# Substitutions in a minibinder against a GPP34 family phosphoprotein

The target is a GPP34 family phosphoprotein from Mycobacteriaceae.

Target sequence: MPQIAEDLLLLLLNNASGRPLLDKNRRSQALAAAIVLDLALAQRVRPATHGEPAKAGHLLVLQAPDIGDPVLDRAIHRLRRRPMDPAEAITKVGRGVNSQMLHRLEITGDIHTVRMGNRLFPEKYWPVTNNERANAVRQGVTDALFHYTAPSPSTAAIIAVLHGVNGFDAILSLDPVGKQQVSRWSQTIADGGWAAQTRDNRGPAVNLAVTAAVIAAALHSMN

Starting binder sequence: SKKMELAMLRRMAEGVKAQFPGAKDDADELLRLIDEAERAPDPEELIEEIFTKLNALLRKVVFQ

Structure prediction before any mutation:
Amino acid sequence: MPQIAEDLLLLLLNNASGRPLLDKNRRSQALAAAIVLDLALAQRVRPATHGEPAKAGHLLVLQAPDIGDPVLDRAIHRLRRRPMDPAEAITKVGRGVNSQMLHRLEITGDIHTVRMGNRLFPEKYWPVTNNERANAVRQGVTDALFHYTAPSPSTAAIIAVLHGVNGFDAILSLDPVGKQQVSRWSQTIADGGWAAQTRDNRGPAVNLAVTAAVIAAALHSMN
Amino acid sequence: SKKMELAMLRRMAEGVKAQFPGAKDDADELLRLIDEAERAPDPEELIEEIFTKLNALLRKVVFQ
């Protein structure tokens, strides 16, 4: 399941109102990036390294049967034709991703849809139903950034994506000192500092850290 | 707090040293800078240098 993308979307919905917090363009990029990182954690995507036929940093889809998850398999099918520049990958996966992931969280029961307004000003909101999950995601991010707790792989990926899209102002209210602190730590996390702290140097966590760094750089170049 | 920042930076430098034997000298340099920053009355310039060197080291060892 696309846990990184689901958790990121829960974080990008206002906890009280269910309004999206980041503009649609950056939100689409962030969700697409998170799906790619879910694929990296599943060892279905990795960046090419120096000396390979593909250009270093281009994303490779590893040959394997479909995962059986509609979100992940759709992204695999969009990415598997050739090695792909990370910004292009984010764009291709990002088409339709907002509605896709909102629908996914409705199906999981983590959010619901409220239709409001009138014919002139129709509005939709997505209030969080599973507040325990949403609060745990927020707590993981704030623990890593403000209490220096080692983040889980999912939390580290979320921080790397938010760093790449300059998205922290949308979810945190920070003074200049807090902004500097978040910028330093999110950069270090995006560079893979969280993986260096773990004793478990196994393939999936390392692949996630390397791919997250490539993805964060691509997001930064697009914004 | 600066004490909490330095404690986390130390854990990261120690983790790099433990996991990447070829990074021992670079990690030891970071640990020396961290030791100096812990004793400094105003460690901010040292902390910036430590972040810069740590991020460069992470890019070297994580992406290779």

All structures and outcomes are computational predictions, and none has been confirmed by experiment.

## 1. M8L+L9W

In the starting design, the initial reference, Met8 of binder helix 1 rests against target Tyr148, Thr149, Trp185 and Gln197, while its neighbour Leu9 contacts Trp185. M8L+L9W underperforms in silico and yields no reliable binding pose. Branching at position 8 or bulk at position 9 may spoil the fit around Trp185, but their effects cannot be separated.

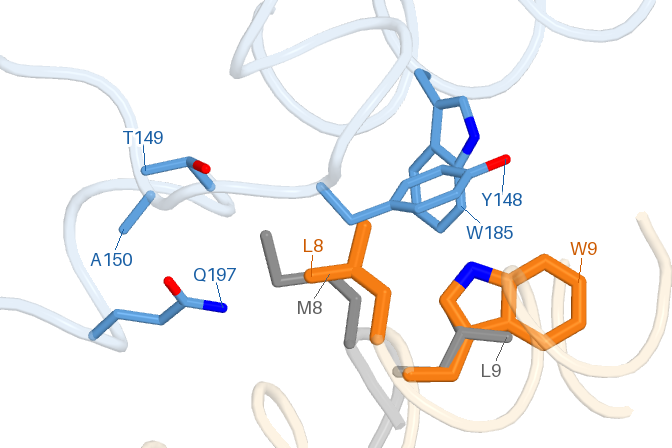
M8L+L9W near target Tyr148, Trp185 and Gln197, with old side chains in gray, new ones in orange and target residues in blue. Each close-up shows one of several predicted models, with close polar atoms joined by dashes; some don't hold up in repeat predictions, and the text doesn't count them.

## 2. E48H

E48H replaces a helix 3 glutamate that hydrogen-bonds to target Gln180 and forms a salt bridge with Arg184. Predicted affinity is essentially unchanged. His48 makes no consistent contact with the target, suggesting that these polar links contribute little. The substitution is not kept.

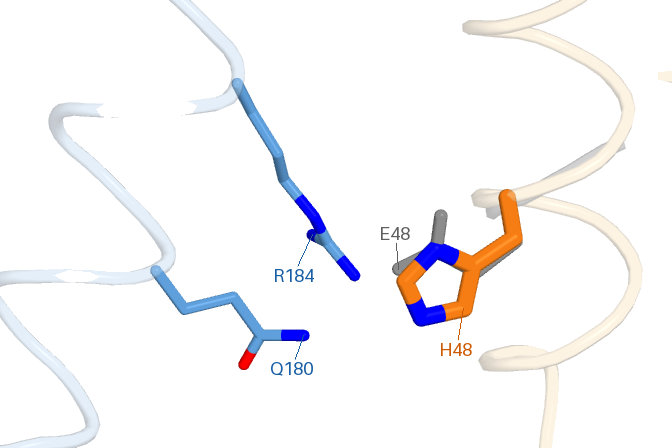
E48H beside target Gln180 and Arg184.

## 3. F51V

Binder Phe51, in helix 3, lies against target Arg184 and Trp185. With F51V, predicted affinity is lower, and the binder cannot be placed with confidence. Valine is probably too short to cover the surface that the phenyl ring reaches.

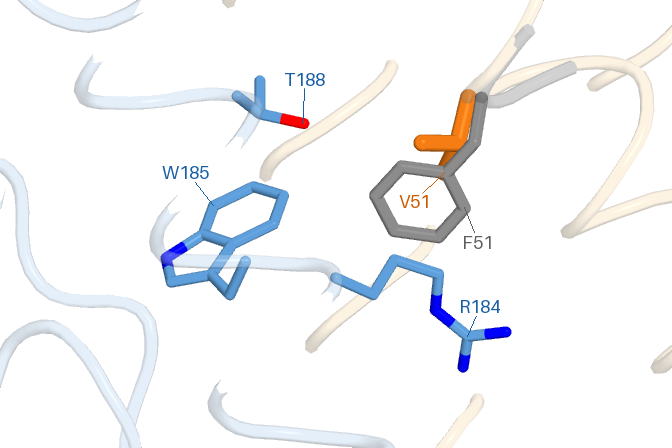
F51V with target Arg184, Trp185 and Thr188.

## 4. E44K+F51W

E44K+F51W alters binder Glu44, which forms a salt bridge with target Arg184, and Phe51, which contacts Arg184 and Trp185. The variant underperforms the reference in silico, and its pose is uncertain. Lysine could repel the arginine, or the larger indole ring could fit poorly; this pair does not distinguish the two.

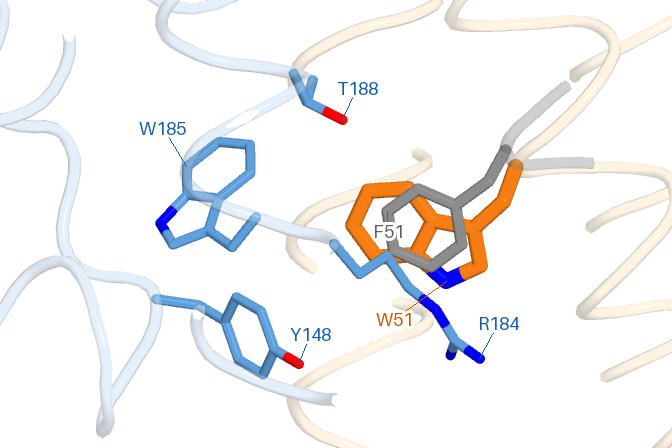
F51W among target Tyr148, Arg184, Trp185 and Thr188.

## 5. M12I

M12I changes a helix 1 methionine that touches target Trp185, Thr188, Gly193 and Gln197. Predicted affinity is much higher, and this variant becomes the reference. Ile12 keeps these contacts except Thr188, and binder Glu44 gains a hydrogen bond to target Gln180. A compact, less flexible hydrophobic side chain may settle here at lower cost, though the contacts alone do not explain so large a gain.

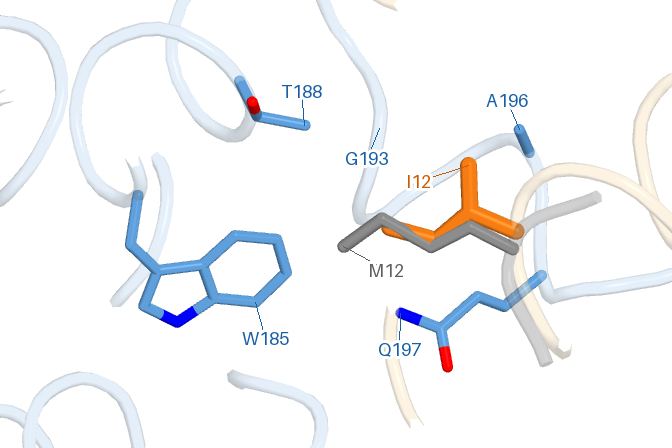
M12I facing target Trp185, Thr188, Gly193 and Gln197.

## 6. E48D+L58Y

In helix 3 of the new reference, Glu48 bonds with target Gln180 and Arg184, and Leu58 sits against target Asp191 and Gly193. E48D+L58Y underperforms by a wide margin in silico, with no dependable pose. The earlier tolerance of E48H points toward crowding by the bulky Tyr58, although neither substitution is tested alone.

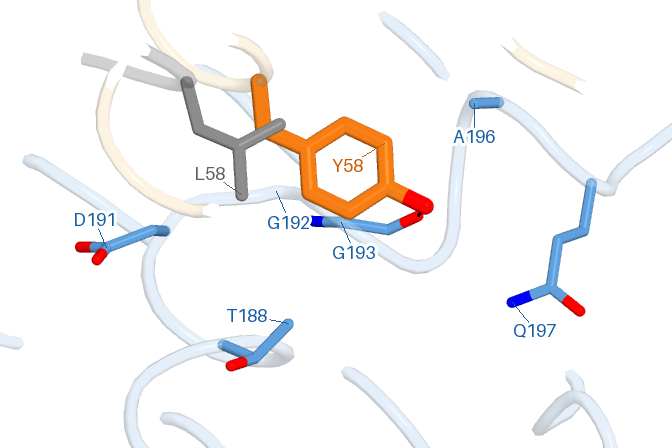
L58Y near target Asp191, Gly192 and Gly193.

## 7. M8R

M8R replaces binder Met8, which in this reference contacts target Tyr148 and Trp185. The variant strongly outperforms in silico and becomes the reference, carrying M12I with it. Arg8 retains both aromatic contacts and adds hydrogen bonds to the backbone of target Ala144 and Thr149. Its aliphatic stem probably stands in for methionine while its guanidinium group donates to backbone carbonyls, which a nonpolar side chain cannot do.

Elsewhere, binder Glu5 gains packing and a hydrogen bond with target Trp185. Binder Met4 loses contact with target His147, and binder Gln19 loses its hydrogen bond to the backbone of target Ala196.

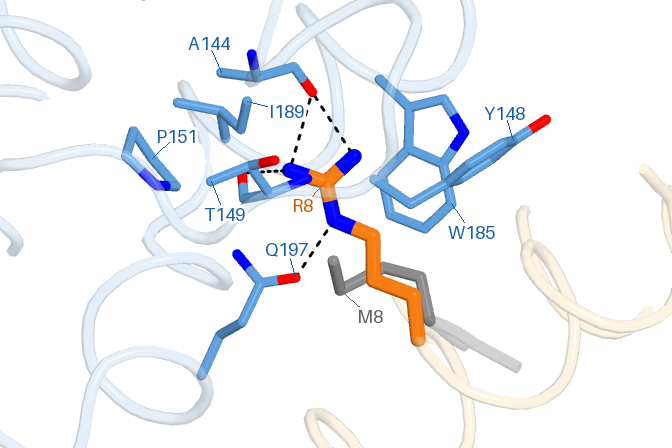
M8R with target Ala144, Tyr148, Thr149 and Trp185.

## 8. M4Q

Met4, early in binder helix 1, leans on target Tyr148. M4Q leaves predicted affinity about the same and is not retained. Gln4 preserves the contact, and binder Arg11 gains a hydrogen bond to the Tyr148 backbone. A polar side chain of similar length apparently serves as well as methionine.

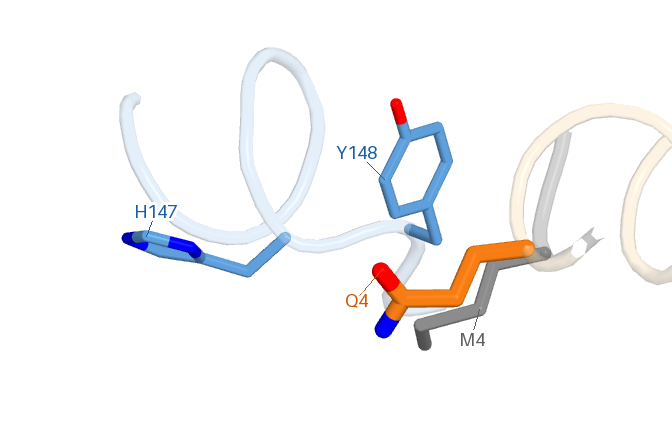
M4Q beside target His147 and Tyr148.

## 9. R11K+V62R

R11K+V62R changes Arg11 in binder helix 1, which only grazes target Tyr148 and Ala196, and Val62 in helix 3, which contacts target Val210. Predicted affinity is higher, and both substitutions join the reference.

Lys11 remains peripheral, brushing target Ala196 and Gln197. Arg62 forms a salt bridge with target Asp191 and lies against Ala213, while binder Phe63 gains contacts with target Pro47 and Thr49. The new charge pair is a plausible source of the gain, but no variant isolates it.

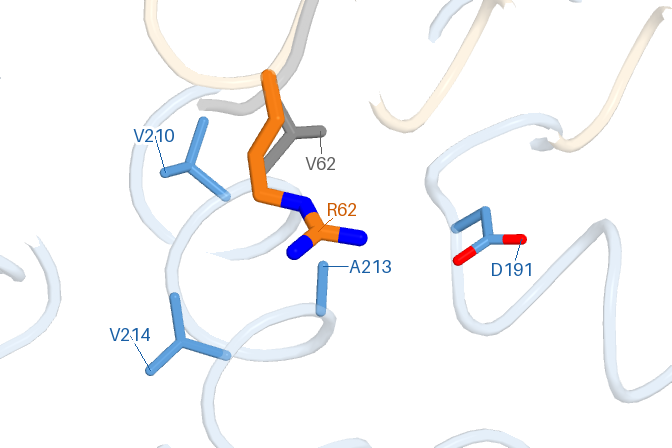
V62R with target Asp191, Val210 and Ala213.

## 10. E5W

Binder Glu5 contacts target Tyr148 and Trp185, hydrogen-bonds to the latter and forms a salt bridge with Arg184. E5W performs on a par with the reference in silico and is not kept. Trp5 hydrogen-bonds to Tyr148 and spreads over target Tyr148, Gln181, Arg184 and Trp185. Binder Gln19 and Glu48 gain polar links to target Asn201 and Arg184, respectively, while binder Ile12 loses its Trp185 contact. These gains and losses may cancel.

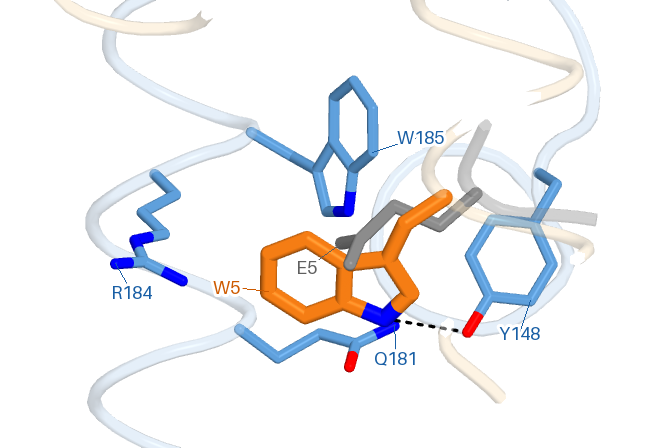
E5W against target Tyr148, Gln181, Arg184 and Trp185.

## 11. L58S

L58S puts a small polar residue where binder Leu58 meets target Asp191 and Gly193. The variant underperforms in silico. Ser58 keeps only the Asp191 contact, and binder Arg8 no longer packs against target Gln197. Glycine leaves the target backbone accessible, and leucine probably supplies nonpolar cover there that serine cannot.

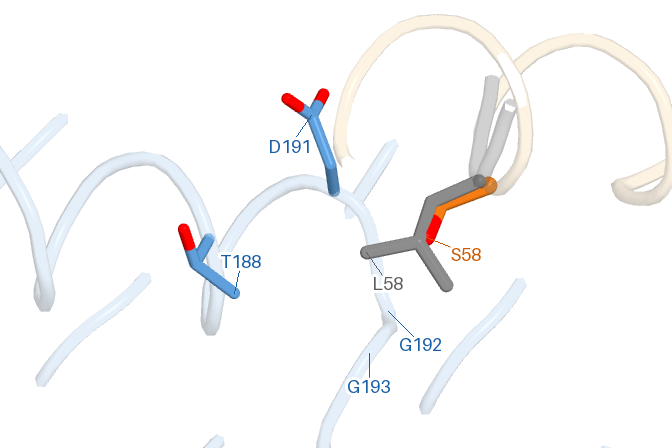
L58S near target Asp191, Gly192 and Gly193.

## 12. F51I

F51I exchanges the binder ring lying on target Arg184 and Trp185 for a branched aliphatic chain. Predicted affinity is lower. Ile51 contacts Arg184 but not Trp185. Although binder Glu48 gains a salt bridge with Arg184, binder Ser1, Glu5 and Arg8 lose hydrogen bonds to target Tyr148, Trp185 and Gln197, respectively. As with valine, hydrophobicity alone seems insufficient, and the ring may also help seat helix 1.

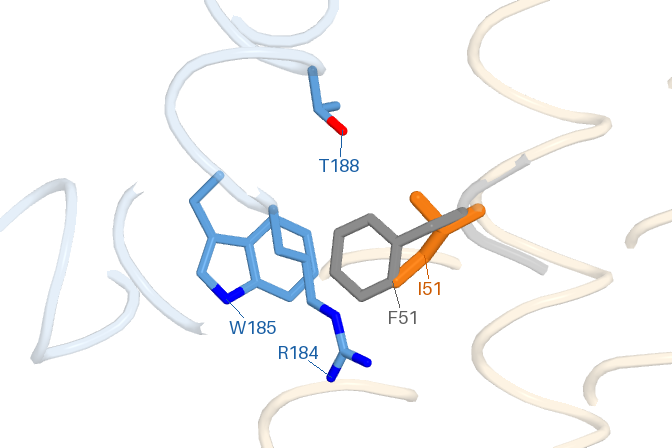
F51I with target Arg184, Trp185 and Thr188.

## 13. V16I

Val16 of binder helix 1 makes only glancing contact with target Ala196. V16I has no clear effect on predicted affinity, and the reference stands. Ile16 is equally marginal, so the added carbon probably finds little to pack against.

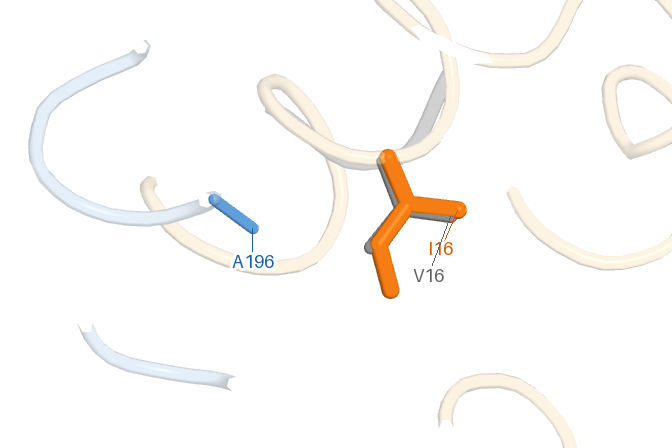
V16I near target Ala196.

## 14. F51D

F51D introduces a carboxylate where binder Phe51 covers target Arg184 and Trp185. Predicted affinity is much lower, and no reliable pose emerges. Despite the nearby arginine, aspartate probably sacrifices the ring's packing and adds the cost of removing water from a charged group.

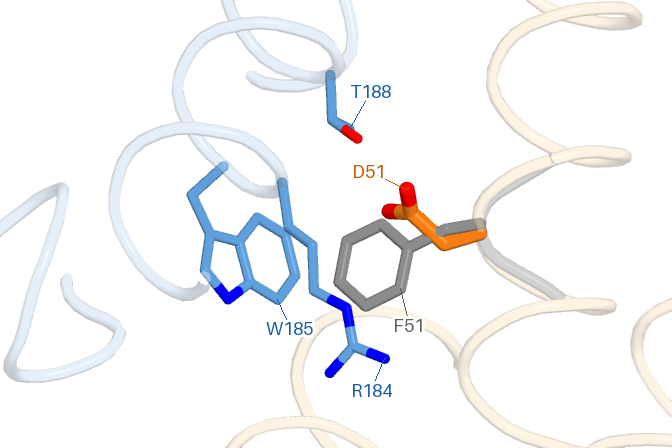
F51D laid onto the reference pose, with target Arg184, Trp185 and Thr188.

## 15. E5T

E5T shortens binder Glu5, which touches target Tyr148 and bonds with Arg184 and Trp185. The variant roughly matches the reference in silico and is not adopted. Thr5 keeps only packing against Trp185, a contact that binder Ile12 loses. Binder Glu48 gains a salt bridge with Arg184, as it does with E5W, and may compensate for the missing glutamate.

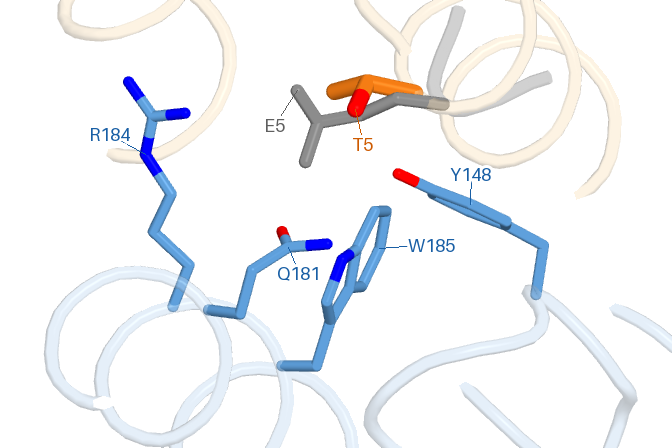
E5T beside target Tyr148, Arg184 and Trp185.

## 16. F63L

Phe63, in the binder's terminal loop, contacts target Pro47, Thr49, Val210 and Val214. With F63L, predicted affinity stays about level, and phenylalanine is retained. Leu63 has no persistent target contact, which suggests that this patch adds little despite its apparent extent.

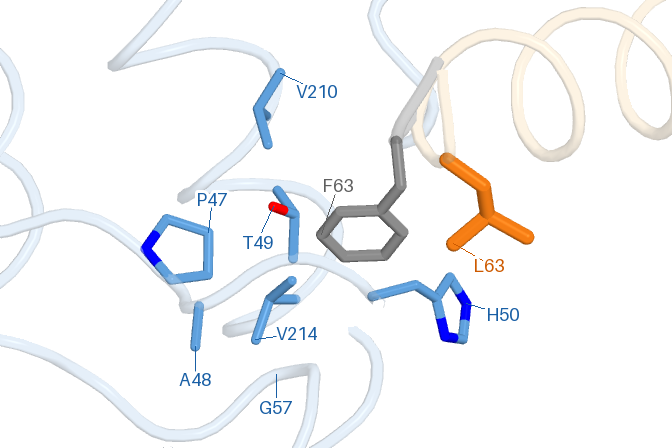
F63L with target Pro47, Thr49, Val210 and Val214.

## 17. E44R

E44R reverses the charge of binder Glu44, which hydrogen-bonds to target Gln180 and pairs with Arg184. Predicted affinity is little changed, so the reference stays. Arg44 only skims Arg184, implying that the lost links are dispensable. This tolerance also makes F51W the likelier cause of the decline with E44K+F51W, although the reference and the basic residue differ.

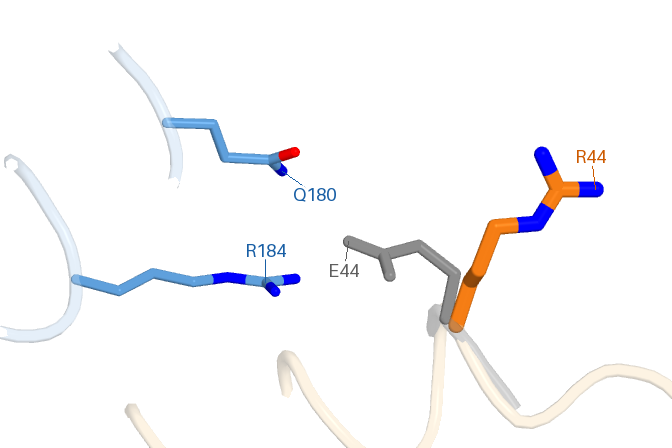
E44R near target Gln180 and Arg184.

## Best design and what the predictions favor

The best design is variant 9, which carries M8R+R11K+M12I+V62R. Its interface is confidently modelled, and its predicted affinity is much higher than that of the starting design.

Final binder sequence: SKKMELARLRKIAEGVKAQFPGAKDDADELLRLIDEAERAPDPEELIEEIFTKLNALLRKVRFQ

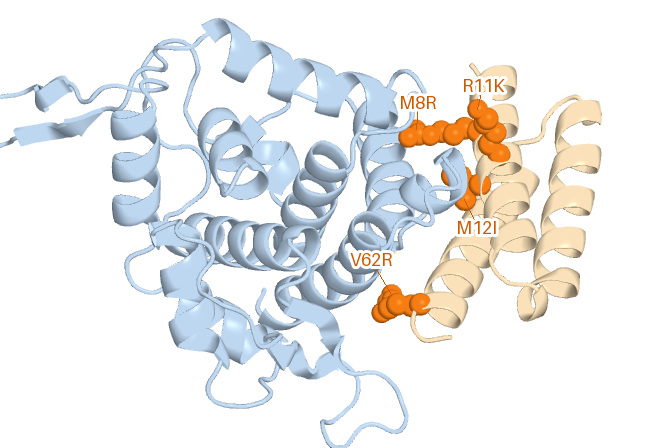
The final complex, with the target in pale blue, the binder in pale orange and the side chains of M8R+R11K+M12I+V62R as orange spheres.

The predictions favor a binder whose helices 1 and 3 pack closely around target Trp185. On helix 1, the best-supported choices are arginine at position 8, reaching the backbone of target Ala144 and Thr149, and a compact hydrophobic isoleucine at position 12. On helix 3, they are phenylalanine at position 51, over target Arg184 and Trp185, and leucine at position 58, over target Gly193. Arginine at position 62, paired with target Asp191, is favored in combination with binder Lys11.

Binder positions 4, 5, 16, 44, 48 and 63 tolerate the single substitutions tried, even where salt bridges or packing disappear. The predictions disfavor smaller aliphatic or acidic residues at position 51 and a small polar residue at position 58. Tryptophan at position 9 or 51 and tyrosine at position 58 also warrant caution, though each appears only alongside another substitution.